# Reshaping a minibinder against a DUF2199 protein

The surface we set out to cover belonged to a DUF2199 domain-containing protein from Actinomycetota. It was a patch of aromatic and aliphatic side chains, drawn from helices, strands and loops and bordered by acidic residues.

Here is the target: MHWVCASCGEEHEGLPLDFGFDEPAYWDGGRADEDFLTSDLCVWTDDDGARSYFVRGILSLPVPELDERFVYGVWGSLSAESFEQLLAHWDDPKRVEDPPYFSWLSNSIPGYPETLSLRSNVVTNALELRPSIVLADDDDHPLAREQRTGITVARVQEIAGLLLHA

And here is the 78-residue, three-helix binder we began with: REENERLPELIERLEEILESEDLDDERHEELIEEAERIVASFEDDGDDDADESPTVRWLLPLIRWLIRRYRRRKLASR

Computed backbone of the complex, before any changes:
């Protein structure tokens, strides 16, 4: 698909339908011996010795015009108890029966008002899929609204322009 | 065996294998077999490291999951 970029005015080929973060916003290479970052999980210890836990998930925006989704790969924080349970079930096909796990969104997404600490749920999926990150249904934040209502192709092109020229 | 201190490194290597397009690399199979042995050692053991560190408890399911993805991908490539 060819499209004209609102950010630069030039024609681009190929409409990207995803953008991902490799780490939660707080990650700085690890501080404590038990800190780690993988493609899916993170444990991080702050200056006061408090431990934080994160999982990577998929925050999808429906794009009805294309019968597709625009996908953000983002990180959500979890309580110690939720992290333990999520990990205990990580390789268990029955994990799809888990209740949603409360989470704080742990990335700042360009082009939105601040997205850090948006209320969300981590919803487990089949074993071959990352969990879904679903923003609170009652939140009026633009990203939460877009997740509920979907976005147009024009909006995808606007997002793509911002991400390409950031 | 120093599996506890090496688990994040093992996961990084497994993730690299899954991102690789070279499905026939024998070095990949050797690492997967090593990972399988490491997981098995925690399932069978009455080891003296009985205080399972949180890191082991957290990362073993992830390692199993990565191994399964490799084995499934390898089978599908035939």
């Amino acid at each position: 698909m060819h499209w004209v970029c609102a950010s630069c005015g030039e024609e681009h080929e190929g409409l990207p339908l995803d953008f991902g973060f490799d780490e939660p916003a707080y990650w700085d290479g690890g501080r404590a011996d038990e800190d780690f970052l993988t493609s899916d999980l993170c444990v991080w210890t702050d200056d006061d010795g408090a431990r934080s836990y994160f999982v990577r998930g998929i925050l999808s925006l429906p794009v009805p015009e294309l019968d597709e989704r625009f996908v953000y790969g983002v990180w959500g924080s979890l309580s110690a108890e939720s992290f333990e349970q999520l990990l205990a079930h990580w390789d268990d096909p029955k994990r799809v029966e888990d209740p949603p796990y409360f989470s704080w969104l742990s990335n700042s997404i360009p082009g939105y008002p601040e997205t850090l600490s948006l209320r969300s749920n981590v919803v487990t999926n089949a074993l071959e899929l990352r969990p879904s990150i679903v923003l609170a249904d009652d939140d009026d934040h633009p990203l939460a609204r877009e997740q509920r209502t979907g976005i147009t192709v024009a909006r995808v092109q606007e997002i793509a322009g911002l991400l390409l020229h950031a | 065996r120093e599996e506890n201190e090496r688990l994040p490194e093992l996961i990084e290597r497994l993730e690299e294998i899954l991102e690789s397009e070279d499905l026939d690399d024998e070095r990949h199979e050797e690492l997967i077999e090593e990972a399988e042995r490491i997981v098995a050692s925690f399932e069978d053991d009455g080891d003296d490291d009985a205080d399972e560190s949180p890191t082991v408890r957290w990362l073993l399911p992830l390692i199993r999951w990565l191994i399964r993805r490799y084995r499934r991908r390898k089978l599908a490539s035939r």

Every structure and binding effect here was a model's prediction, and experiments might tell a different story. A script chose the swaps, and each candidate was compared with the parent sequence, meaning the best one up to that point.

## Helix 3 and the target's D91 edge

The first candidate placed P54K, R64N and R68W in the binder, and predicted binding shifted sharply for the worse. In the parent, R68 formed a salt bridge with target D91, R64 grazed that same aspartate, and P54 grazed target E34. Removing positive charge beside D91 may have hurt, but the model could not place this candidate reliably, so its contacts offered no explanation.

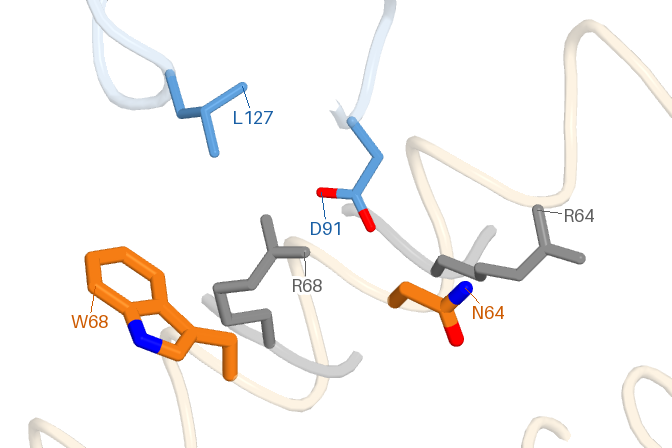
R68W and R64N are laid onto the parent's pose near target D91 and L127, with old side chains gray, new ones orange and target residues blue. Only one of the repeated predictions is pictured each time, with dashes for its possible hydrogen bonds; only those that persist from model to model count as bonds in the text.

For P61A, the model expected binding to hold. The proline had only brushed target L87, W90 and D91, and alanine still brushed L87. With apparently little at stake there, we kept the parent.

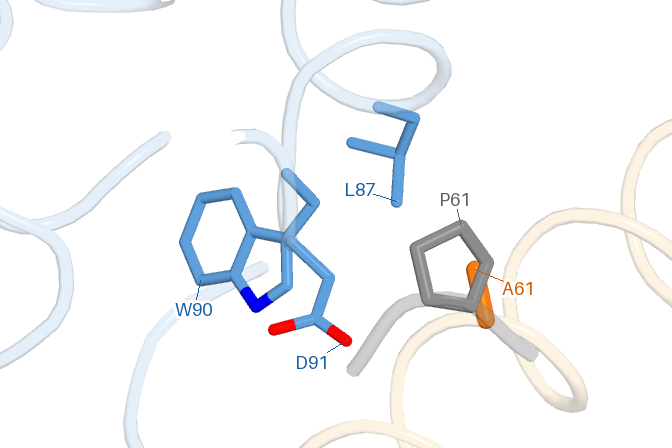
P61A is shown with target L87, W90 and D91.

## The target's loop from D33 to D40

The candidate with R1S, L62E and W65Y was predicted to perform better than the parent. Binder L62 had rested against target T38 and W90. Glutamate instead hydrogen-bonded to T38 and lay against L41, despite the like charge of target D40 nearby.

Binder Y65 kept the tryptophan's contacts with target W90, D91 and L127, while its hydrogen bond moved from the backbone of L127 to that of E128. At position 1, previously unengaged, serine made a backbone hydrogen bond to target D33, which binder N4 now bonded to as well. No single swap could claim the credit, and all three went forward.

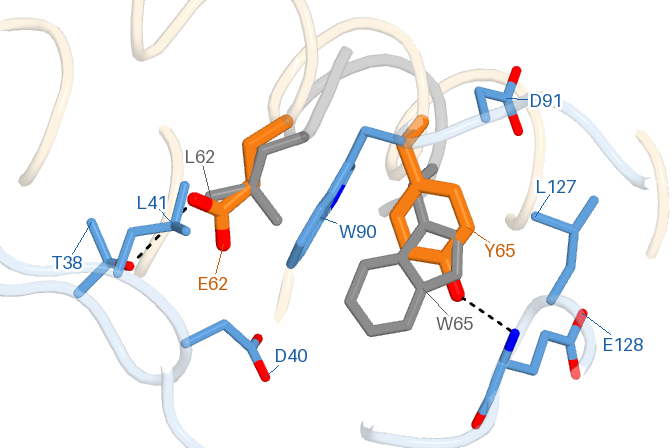
W65Y and L62E are shown with target T38, D40, L41, W90, D91, L127 and E128.

Introduced into helix 1, P8L improved the predicted affinity. In this parent, the proline scarcely reached target F36, whereas leucine settled against the ring. A longer nonpolar side chain probably covered the phenylalanine better, and losing a proline may also have steadied the helix. L8 joined the parent sequence.

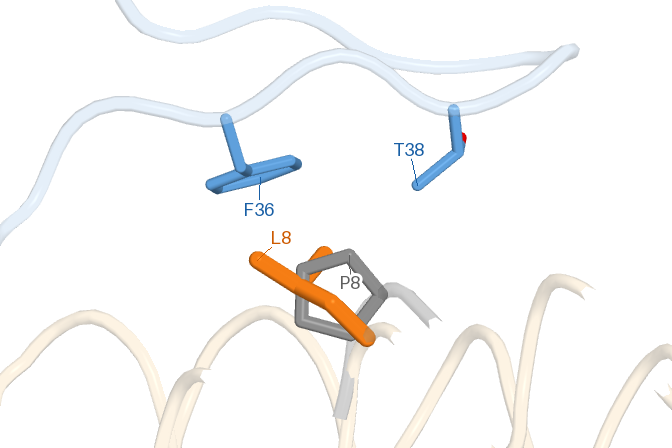
P8L is shown with target F36 and T38.

## The aromatic patch and the binder's far side

The computed effect of T55A, W58T and E62L was severely detrimental. Binder W58 had spanned target F36, V43, R51, Y53, F83 and L87 and hydrogen-bonded to E84. Threonine reached only F36, F83 and L87. Alanine gave up T55's contact with target F36 and its bond to the E34 backbone, while leucine at 62 touched target T38 and W90 without the glutamate's hydrogen bonds to them. Lost coverage and lost polar anchoring could both have contributed.

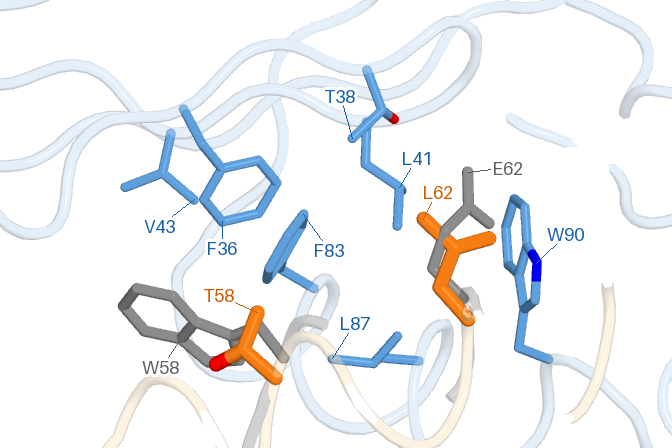
W58T and E62L are shown with target F36, T38, L41, V43, F83, L87 and W90.

With R6Q, D25P and E26P in place, the binder was expected to bind about the same. None of these positions engaged the target before or after, and the parent stayed.

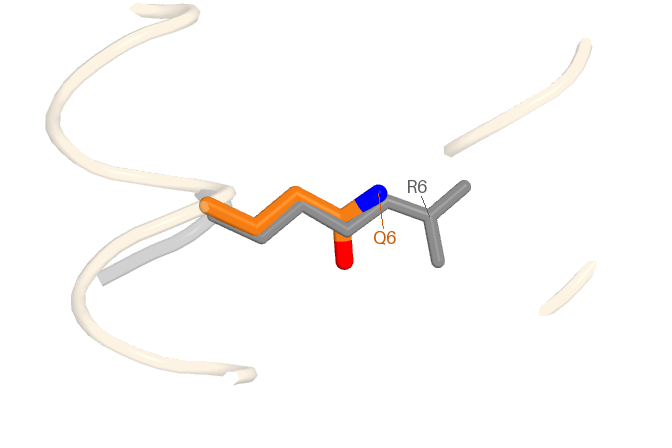
R6Q is shown, with no target residue close enough to draw.

## The start of helix 3

Placed in the parent, E52Q, P54E and P61A shifted predicted binding favorably. Binder P54 had leaned on target E34, and glutamate instead formed a salt bridge with R51, a positive charge on this largely acidic surface. Position 52 made no lasting contact either way, and A61 only skimmed target W90, where proline had sat more snugly.

Farther along, binder R64 gained a salt bridge with target D91 and R72 met L127, although N4 lost its bonds to D33. Since P61A alone had been neutral in an earlier parent, the E54 bridge was an appealing explanation, but it was never isolated. We carried all three swaps forward.

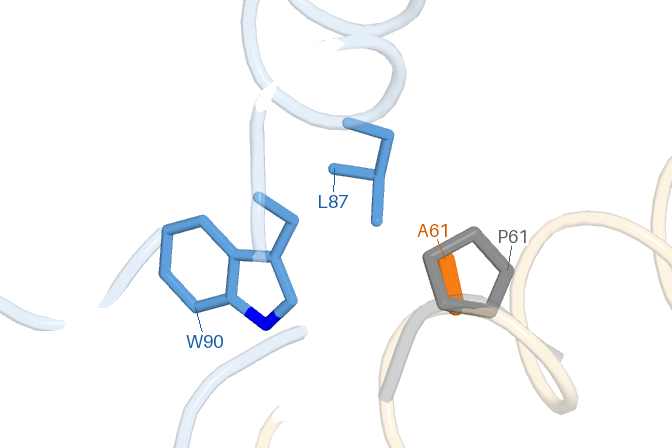
P61A is shown with target L87 and W90.

## The binder's periphery and the target's E84

For R78Q, the model expected binding to stay level. Neither side chain at the binder's C-terminus made lasting contact with the target, and the swap was dropped.

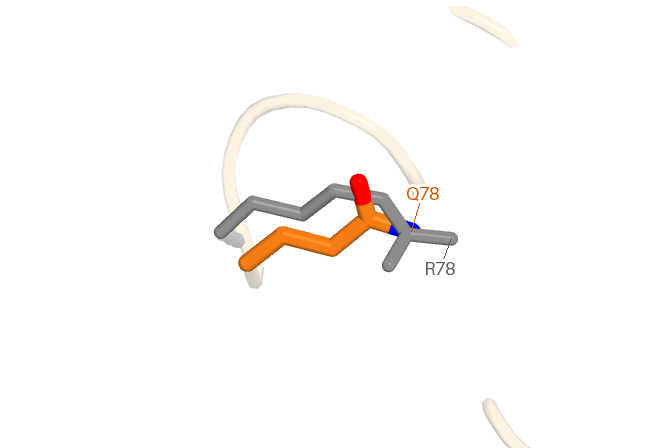
R78Q is shown, with no target residue within drawing range.

The S41A candidate performed on par with the parent in the predictions. Neither serine nor alanine engaged the target from helix 2, so again the parent stood.

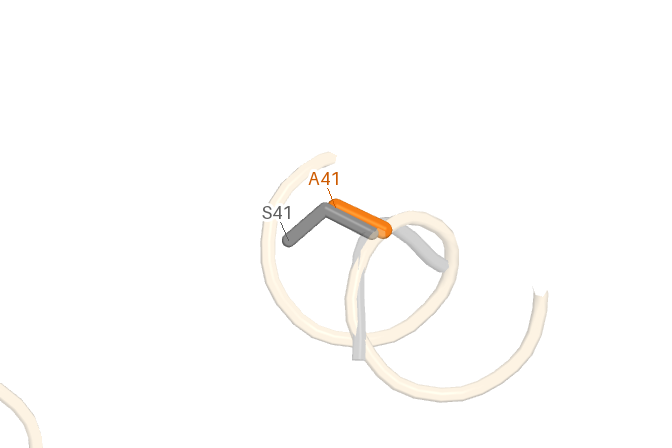
S41A is shown, with no target residue near enough to include.

Introduced together, E16R, R57G and R78Q conserved the predicted affinity. Positions 16 and 78 stayed clear of the target, but glycine erased binder R57's salt bridge with target E84. The W58 bond to E84 and the R64 bridge to D91 vanished too, while N4 regained a bond to D33. Those lost contacts seemed dispensable here, perhaps because water competes well for exposed polar groups. The parent was retained.

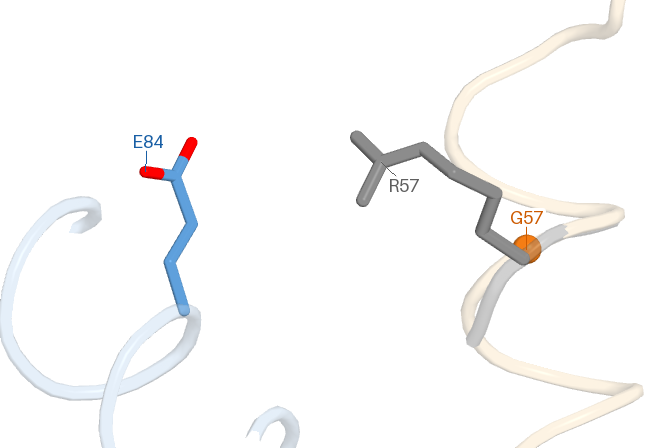
R57G is shown with target E84.

## Around the target's T38 and W90

The predicted effect of S1N, I11R and E62K was strongly detrimental. In the parent, S1 bonded to target D33, I11 rested on T38, and E62 hydrogen-bonded to T38 and W90. Lysine might seem a natural partner for nearby target D40, but it cannot accept hydrogen bonds as glutamate does, and arginine at 11 replaced a compact nonpolar contact with a long, charged side chain. No trustworthy complex emerged, so these remained guesses.

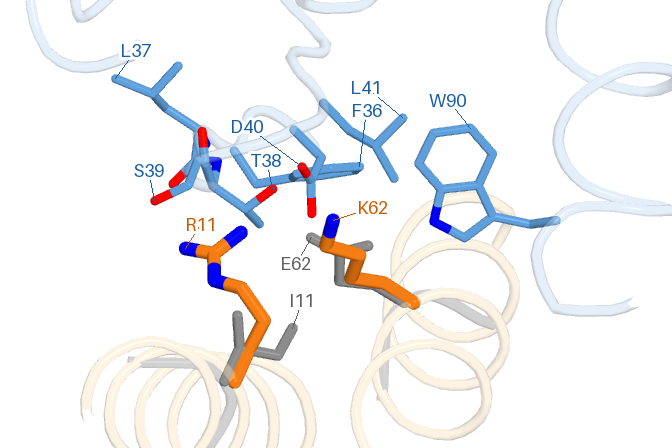
E62K and I11R are laid onto the parent's pose beside target F36, L37, T38, S39, D40, L41 and W90.

With R13Q, E16R and D49G, the binder was predicted to hold the target about as before. Old and new residues alike made no lasting target contact, and none of the swaps was kept.

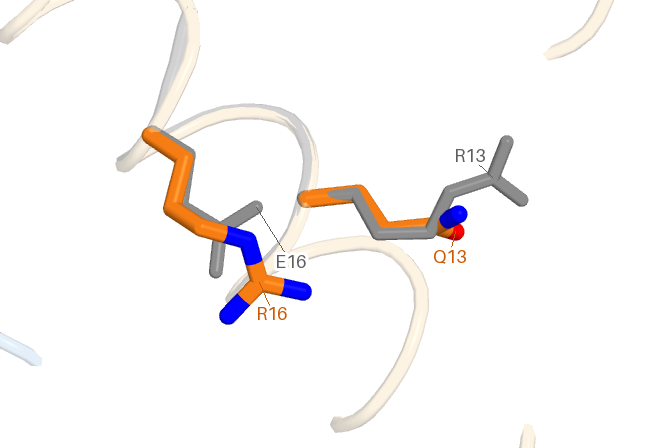
R13Q and E16R are shown, with no target residue close enough to draw.

Placed in the parent, E62S, Y65A and L66F shifted computed binding unfavorably. Serine lost E62's hydrogen bonds and only grazed target L41 and W90. Alanine gave up the tyrosine's broad contact with target W90, D91 and L127, along with its bond to the L127 backbone. Phenylalanine at 66 merely brushed target D40, as leucine had, so it apparently did little to make up for the two shortened side chains.

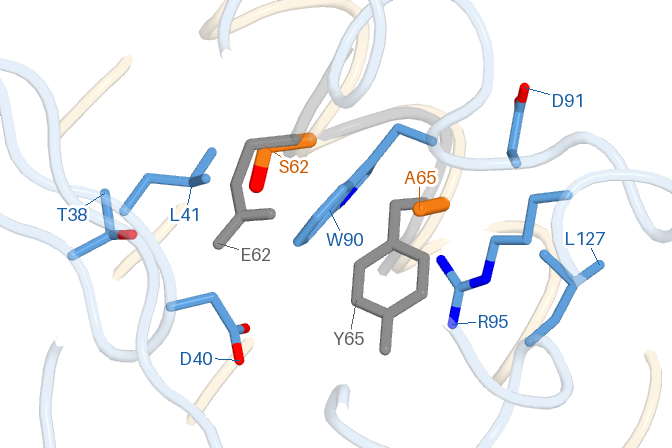
Y65A and E62S are shown with target T38, D40, L41, W90, D91, R95 and L127.

For A61P, E62I and R69K, the model expected binding to fall. Proline sat more closely against target L87 than alanine had, and lysine met E128 where arginine had skimmed L127. Isoleucine found target F36, L41 and L87 but could not reproduce the glutamate's bonds to T38 and W90. Binder R64 also lost its bridge to D91. The new contacts seemed a poor trade.

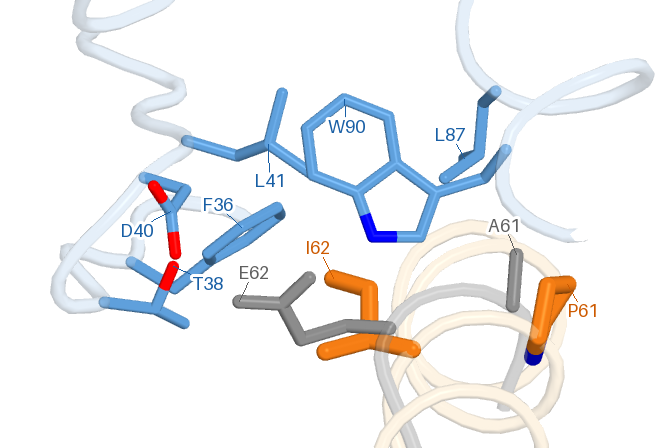
E62I and A61P are shown with target F36, T38, D40, L41, L87 and W90.

## Along the contact face of helix 3

The W58T, E62L and R72D candidate was predicted to perform worse than the parent. Threonine again covered only part of the tryptophan's patch, and leucine again lacked the glutamate's hydrogen bonds. Aspartate at 72 lost the arginine's contact with target L127 and its salt bridge with E128. Both candidates pairing W58T with E62L had now declined, which cast suspicion on the pair without separating its members.

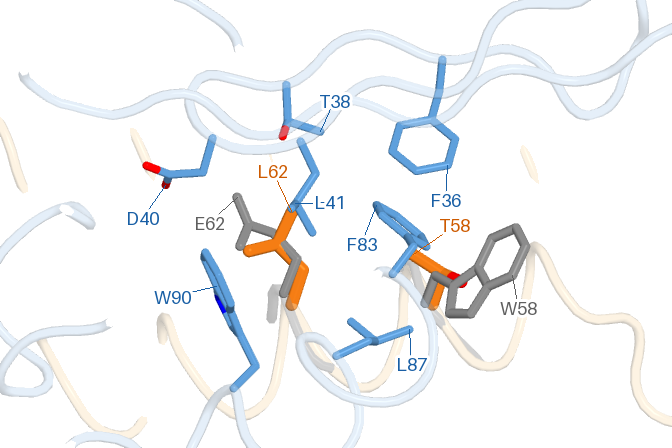
W58T and E62L are shown with target F36, T38, D40, L41, F83, L87 and W90.

Introduced into the binder, R57K, E62D and R64D compromised the predicted affinity. Aspartate at 62 kept the bond to target W90 but lost the one to T38, probably for lack of reach. K57 and D64 gave up the bridges to target E84 and D91. Both bridges had disappeared before at no apparent net cost, so the shorter acid at 62, or the new negative charge near D91, seemed a likelier cause.

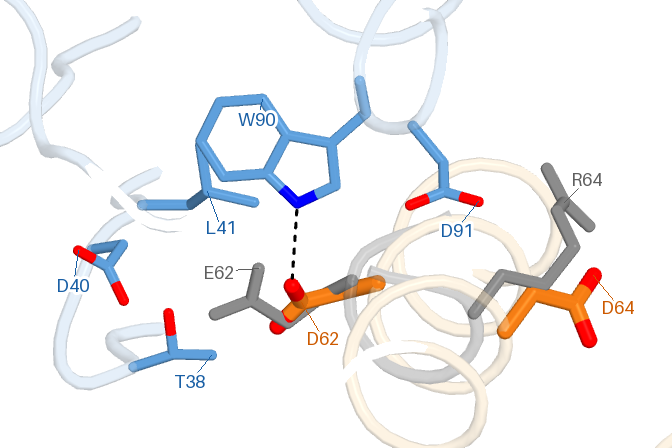
E62D and R64D are shown with target T38, D40, L41, W90 and D91.

## The whole interface

The best design overall carried R1S, P8L, E52Q, P54E, P61A, L62E and W65Y. It was predicted to bind far better than the starting design, with a confidently modelled interface.

Its sequence was: SEENERLLELIERLEEILESEDLDDERHEELIEEAERIVASFEDDGDDDADQSETVRWLLAEIRYLIRRYRRRKLASR

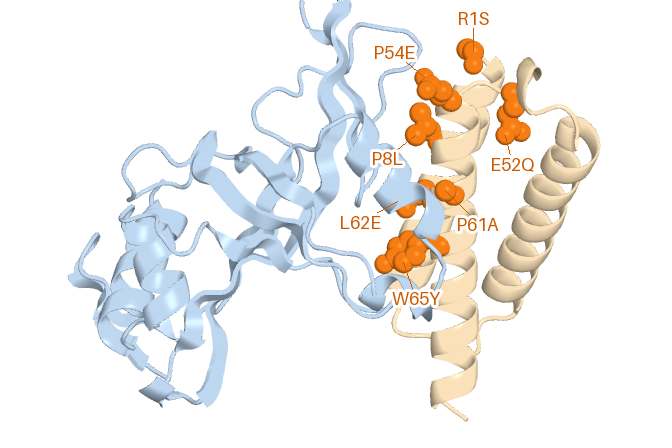
The final complex is shown with the target pale blue, the binder pale orange, and side chains that differ from the start as orange spheres.

So what did this target want? The predictions favored a large aromatic at binder position 58, spread over target F36, V43, Y53, F83 and L87, and another at 65, against W90, D91 and L127. They favored nonpolar cover for target F36 and T38 from binder L8, L59 and I11, with L8 the only gain traced to a single swap.

Around that core, they favored glutamate at 62, bonding to target T38 and W90, and threonine at 55, bonding to the E34 backbone. The preferred design also set an acid at 54 opposite target R51, and arginines at 64, 68 and 72 along the D91 to E128 edge.

The predictions argued against shrinking either aromatic, replacing E62, or putting acids along that edge, though each warning came from combined swaps. Binder R57 and the peripheral positions tried appeared free to vary.